# A nanobody against a Methanobrevibacter protein adenylyltransferase

The target, a protein adenylyltransferase from Methanobrevibacter (possibly one domain of it): MIHKTQLSKSKNSNKRKQIAIDFANSLNNPEIEKIILFGSVARGEDNKDSDIDILIVTFNVDDDLMIEDEIYGKTFDILLETGEYLSVKMIDSEHYKRHINFSFYKNIEKDGVLIG

The starting nanobody, numbered sequentially along the chain: QVQLVESGGGLVQAGGSLRLSCTASGRSISTFAVAWFRQAPGKERDRVSAILHDGSLTWYHDSVKGRFTISRDNAKNTVYLQMNSLKPEDTAVYYCAATDTALDDDEEAELYWGQGTQVTVSS

In silico complex, binder last:
């Protein structure tokens, strides 16, 4: 016997941005400095194959970041509920500052949207 | 259409191991994310583990972390849940669920479910 459940799928980039904002608002870890939406969703150029790209900048550089498990659990919740995949990258604040002129971080500073 | 069939459940003593399989038919699940759920009598269905379509990301509920391992073999159209160090509280019907991560914006997303396989862990 086959069972299926319809999922809510985002119909436009505003809804993908709202998913990212809701995700960011669900996080309460004090080690998080800021949360940045970047990539095609941030630029309004997303399509069906686009991930929702998120950068989380943390205050600490160390292994006290137990938030990875919470984050991945939430990304799977959202994926199973909406069909949208949040691709989350985490770095510490000093790494971000030291590498701000590298192409990856330069693009984030250019096109990124602060969401938390 | 995707049809999911779980197998590998059964009765096992506490401390034992089981390996569940979720085999898909109808089409390839190589673009699908797959999750395992379980439901004990009188309880709501709980998440157990999940794996992204390419295996690059896995997730485990705290209650099974370190004891259960999710994996996939896209060539066999199958996702596995290796369950070690089983406890009586792991007793439940285990379901796999899958959703395609590569749908167009105008396509309707669907979460496909298997029928479940019973796991019973005796003390």

All structures and binding effects here are model predictions, and experiments might show something different.

## CDR2 and the target's helical face

The first candidate, A50S/L52F/L57W/E108G, was a predicted loss against the starting design. In CDR2, Ser50 stayed against the target's Phe76, Phe52 spread onto Tyr72 and Phe76, and Trp57 hydrogen-bonded to Asp69 while leaving Tyr85. However, the binder's Trp59 lost its bond to the Asp69 backbone, and Gly108 in CDR3 gave up glutamate's hydrogen bond to the target's Gln6. The larger rings may have bought new contacts at the expense of existing ones, though no swap could be blamed individually.

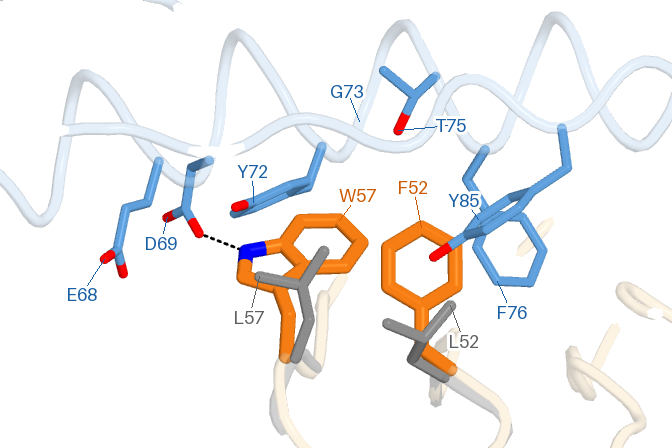
L57W and L52F near the target's Asp69, Tyr72, Phe76 and Tyr85, with the old binder laid onto the new pose, old side chains in gray, new ones in orange and target residues in blue. Here and below, any dashes link polar atoms that lie close in one sampled model; the text follows the consensus of the predictions, so the two can differ.

## CDR3 and CDR1

E110K left predicted binding about unchanged, and the starting design remained the parent. Glu110 in CDR3 had formed a salt bridge with Lys4 on a target strand, whereas lysine found no lasting partner. The pose shifted, costing the binder its bonds to the target's Asp69 but giving its Asp105 a hydrogen bond to Asn12. That rearrangement may have offset the charge reversal.

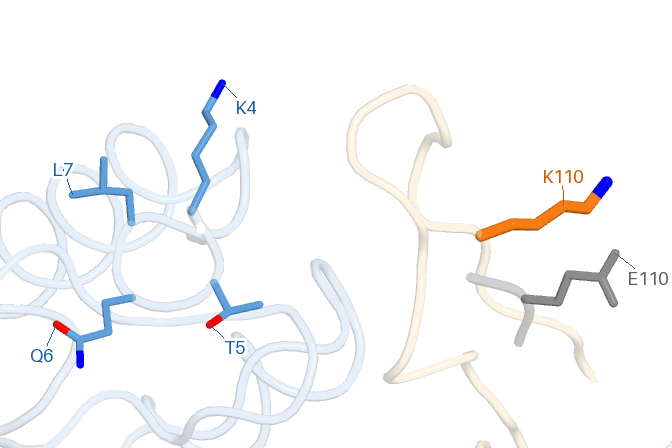
E110K beside the target's Lys4, Thr5, Gln6 and Leu7.

Computed binding went down with A33V/D104F/D105Y/E107R, and the complex could not be modelled reliably. In the parent, Ala33 in CDR1 touched the target's Leu79, while Asp104 and Asp105 in CDR3 paired with the target's Lys48 and Arg16. Glu107 had no regular partner. Stripping these acids from a loop that faced basic residues was a plausible cause.

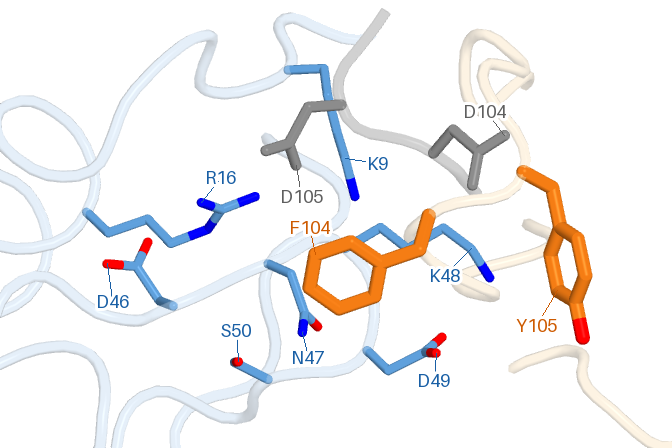
D105Y and D104F near the target's Arg16, Lys48 and Asp49, with the variant laid onto the earlier design's pose.

A35M was expected to be a weaker binder, and its placement was uncertain. Ala35 in CDR1 had rested against the target's helical Leu80. Methionine is also hydrophobic but much longer, so the space was probably too tight for it.

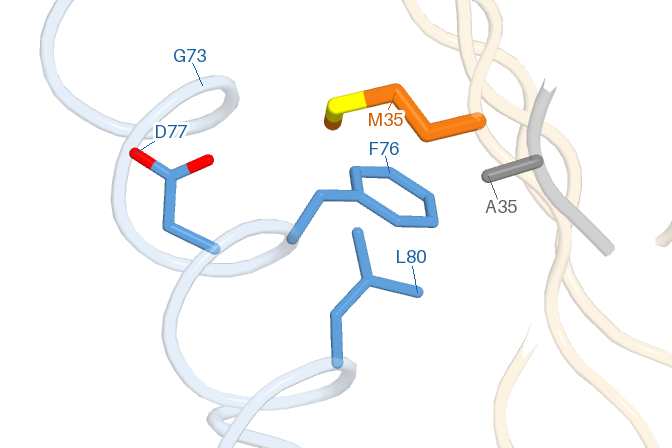
A35M near the target's Phe76, Asp77 and Leu80.

## The strand pairing and the CDR2 patch

I51R/L52P/A109G/L111Y brought a large predicted loss, with no dependable model of the complex. The parent's Ala109 and Leu111 in CDR3 made backbone hydrogen bonds with the target's Leu7 and Thr5, as paired strands do, and both leaned on Leu7. Flexible glycine and bulky tyrosine could have unsettled that pairing. In CDR2, arginine replaced Ile51, which only grazed the target's Phe76, and proline risked distorting the backbone where Leu52 met Tyr85.

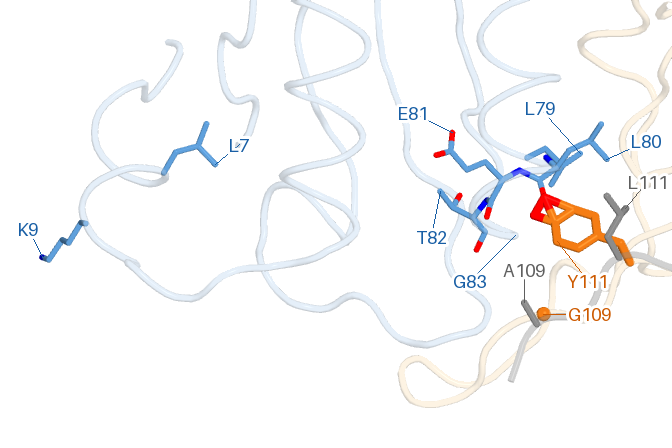
L111Y and A109G near the target's Leu7, Lys9, Leu79 and Leu80.

I51E/W59F/E108R/Y112G was far inferior by the score and gave no trustworthy pose. Trp59 in CDR2 had covered the target's Tyr72, Gly73 and Phe76 and hydrogen-bonded to the Asp69 backbone, a bond that phenylalanine's ring cannot make. The other swaps put a charge at 51, replaced the CDR3 partner of the target's Gln6, and removed the ring that lay against its Lys4. Any of these could have contributed.

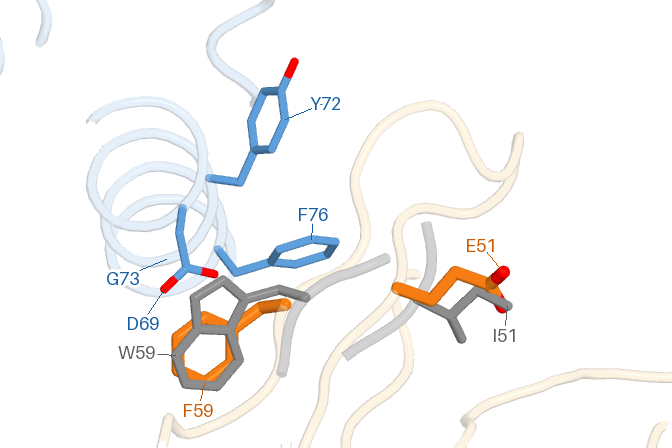
W59F and I51E near the target's Asp69, Tyr72, Gly73 and Phe76, with the variant laid onto the earlier design's pose.

A50S on its own improved predicted binding and became the new parent. Serine sat against the target's Phe76 just as alanine had, adding a hydroxyl with little extra bulk. The contacts did not explain the gain, but it suggested that the first candidate had suffered from its other swaps.

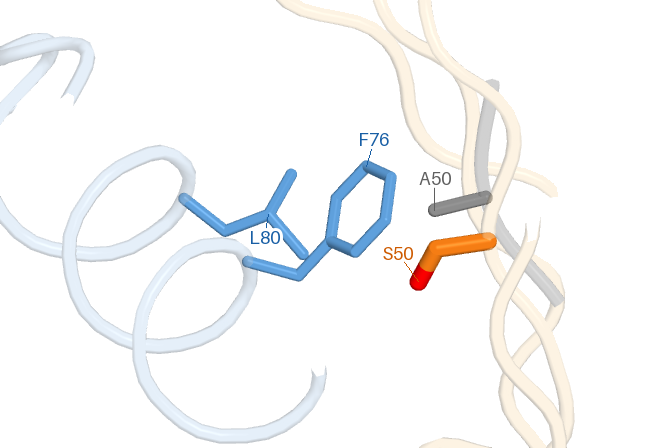
A50S beside the target's Phe76 and Leu80.

With L52Y, computed binding fell sharply and the pose became uncertain. In the new parent, Leu52 in CDR2 lay against the target's Phe76 and Tyr85. An aromatic ring is chemically suited to such neighbors, but tyrosine may have lacked room among this parent's other side chains.

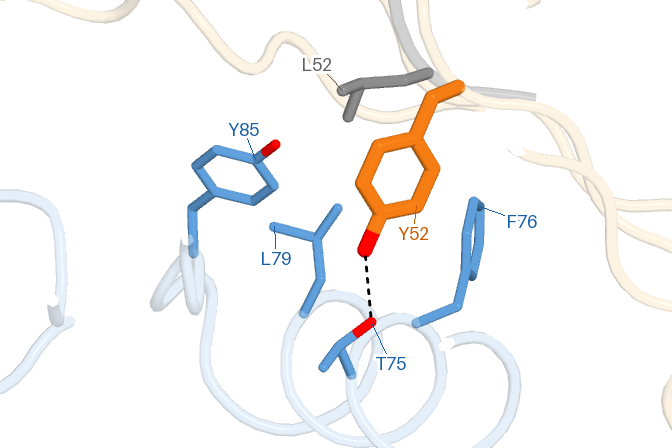
L52Y among the target's Thr75, Phe76, Leu79 and Tyr85.

T99L/D104Y/A109F/E110Q, all in CDR3, was expected to be a much weaker binder and could not be placed with confidence. Thr99 had touched the target's Leu79, Asp104 now only brushed Lys48 and Asp49, and Ala109 fitted against Leu7 and Lys9. Enlarging all of them may have crowded the loop. Glutamine at 110 also lacked the charge to pair with the target's Lys4.

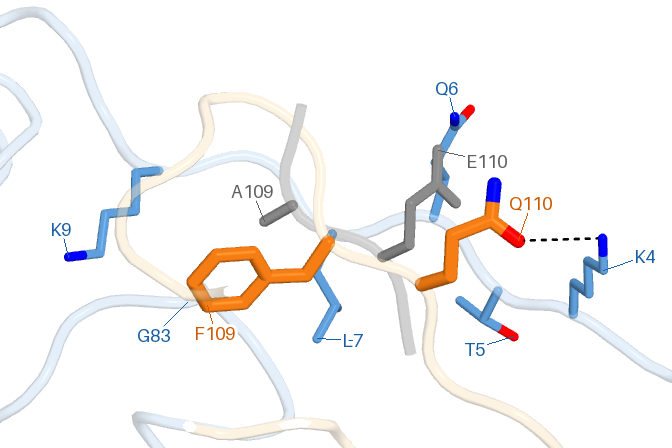
A109F and E110Q near the target's Lys4, Gln6, Leu7 and Lys9.

Another large predicted loss came from L52R/W59Y/T99S/D105G, which moved the binder on the target. Arg52 left the target's Phe76 and Tyr85 for a hydrogen bond to the Lys48 backbone. Tyr59 kept Tyr72 and Phe76 but lost tryptophan's hold on Asp69 and Gly73. In CDR3, Ser99 came off the target's Leu79, and Gly105 lost what had been only faint contact. The new polar bond apparently could not make up for a looser fit on the helical face.

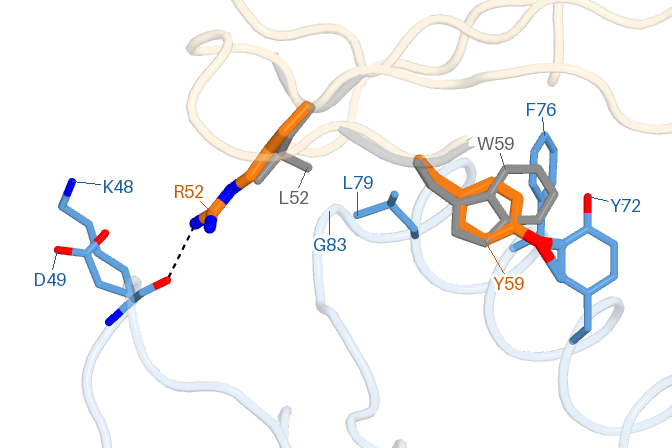
W59Y and L52R near the target's Lys48, Tyr72, Phe76 and Leu79, with the old binder laid onto the new pose.

Predicted binding was greatly reduced by I51D alone. Like isoleucine, aspartate hardly reached the target's Phe76, yet the binder's Leu57 and Trp59 both lost contact with that ring, and Ala35 traded Leu80 for it. Ile51 usually points into a nanobody's core, so a charge there probably disturbed the support for CDR2.

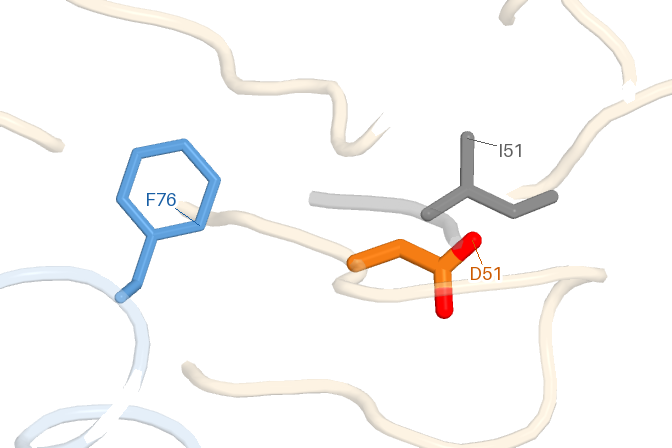
I51D near the target's Phe76.

A35V/S50F/L103N/E110I scored far below the parent, without a reliable pose. It enlarged the small residues facing the target's Leu80 and Phe76, took away the acid paired with Lys4, and made the noncontacting Leu103 in CDR3 polar. Crowding at 35 would fit the A35M result, although these swaps could not be separated.

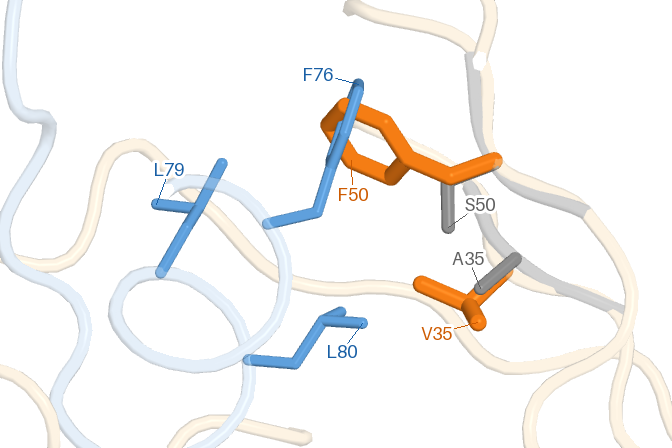
S50F and A35V near the target's Phe76, Leu79 and Leu80, with the variant laid onto the earlier design's pose.

## The middle of CDR3

L103F sent computed binding down steeply. Leu103 had made no consistent contact with the target, while phenylalanine reached its Lys9. An added contact did not explain a loss, so the cost may have lain in the shape of the loop.

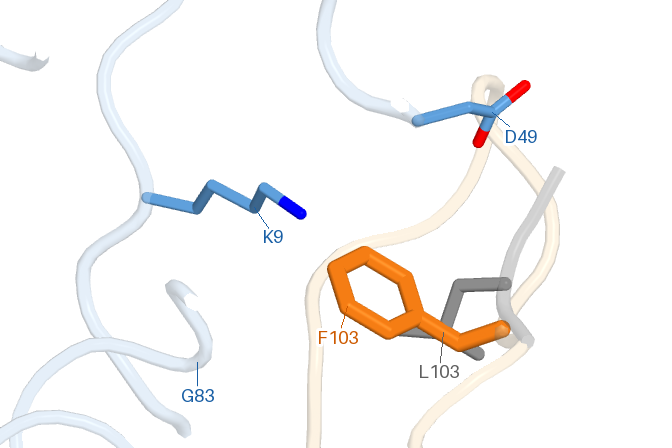
L103F near the target's Lys9, Asp49 and Gly83.

D106F was also a large predicted loss. Neither side chain steadily touched the target, and the binder's Leu111 even gained contact with the target's Leu80. The contacts offered no explanation, though an exposed hydrophobic ring may suit this acidic loop poorly.

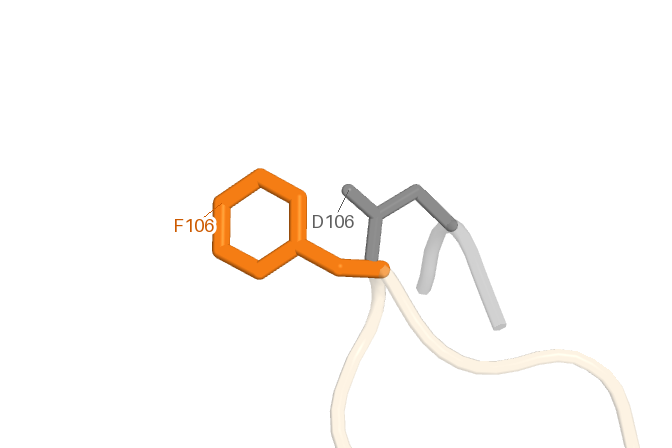
D106F, with no target residue close enough to be drawn.

## CDR2 and its surroundings

L52V was expected to bind much more weakly, and its pose was unresolved. Valine is shorter than leucine and branches closer to the backbone, so it may have failed to reach the target's Phe76 and Tyr85. Together with L52Y, it suggested that position 52 was sensitive to shape as well as hydrophobicity.

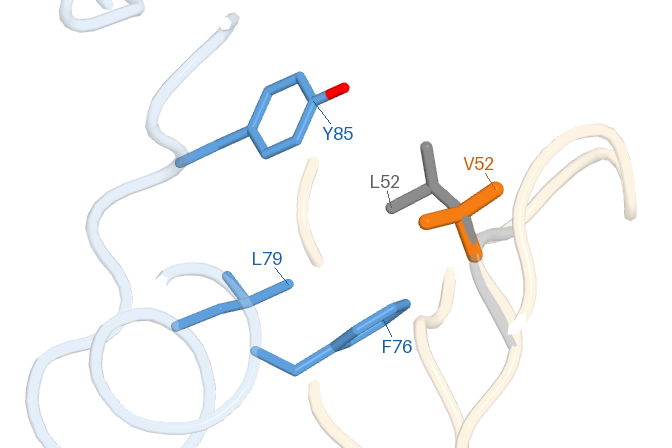
L52V near the target's Phe76, Leu79 and Tyr85, with the variant laid onto the earlier design's pose.

F32Y made no real difference to predicted binding, and the A50S parent was kept. Neither ring at this CDR1 position engaged the target, which likely left the extra hydroxyl with little to do.

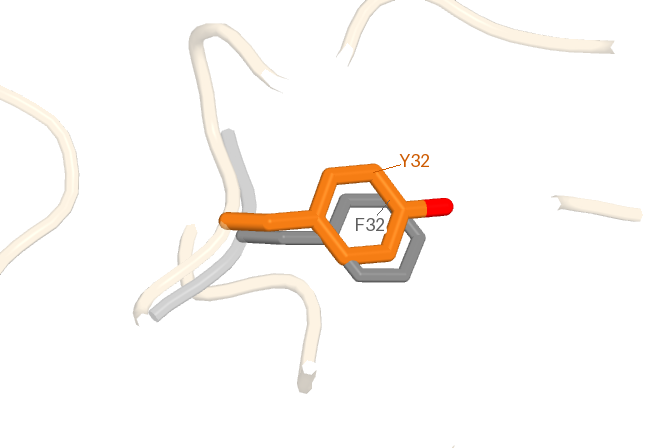
F32Y, with no target residue near enough to show.

L52Y/L57V/D104S/E110D gave a predicted gain and replaced the parent. Tyr52 kept leucine's contacts with the target's Phe76 and Tyr85, added Tyr72, and hydrogen-bonded to Thr75. Val57 still met Tyr72 and Phe76 despite being smaller. In CDR3, Ser104 remained as marginal as the aspartate before it, and Asp110 preserved the salt bridge to the target's Lys4.

Since L52Y alone had been a large predicted loss, its effect evidently depended on the accompanying swaps. Val57 may have made room for the ring, but no candidate tested that pair by itself.

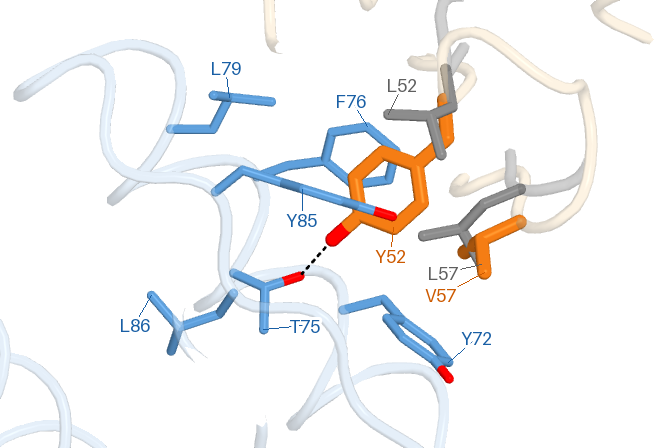
L52Y and L57V against the target's Tyr72, Thr75, Phe76 and Tyr85.

## The whole interface

The best design carried A50S/L52Y/L57V/D104S/E110D. It was far superior to the start by the score, with moderate confidence in its modelled interface.

Its sequence: QVQLVESGGGLVQAGGSLRLSCTASGRSISTFAVAWFRQAPGKERDRVSSIYHDGSVTWYHDSVKGRFTISRDNAKNTVYLQMNSLKPEDTAVYYCAATDTALSDDEEADLYWGQGTQVTVSS

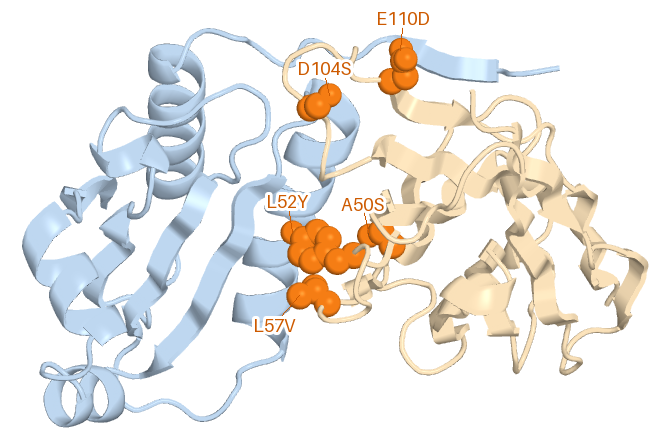
The final complex, with the target in pale blue, the binder in pale orange and side chains that differ from the start as orange spheres.

The predictions favored close cover of the target's Tyr72, Phe76 and Tyr85 by CDR2. That meant a small serine at binder position 50, tyrosine at 52 in the company of valine at 57, and tryptophan at 59, whose hydrogen bond reached the Asp69 backbone. Nearby, the binder's small Ala35 and its Phe37 met Leu80, and Thr99 and Thr101 met Leu79. Framework residues Arg47 and Lys65, never varied, supplied positive charges for the target's Asp77 and Asp69.

Along the target's N-terminal stretch, the favored design kept backbone pairing from Ala109, Leu111 and Trp113 to the target's Leu7, Thr5 and His3. Glu108 bonded to Gln6, and an acid at 110 paired with Lys4, although reversing that charge had been roughly neutral in a shifted pose.

The predictions disfavored a long side chain at binder position 35, a charge at 51, valine or an unaccompanied tyrosine at 52, and phenylalanine at 103 or 106. Several of those positions scarcely touched the target, so the models favored preserving the residues that likely shape the loops as well as those that make the contacts.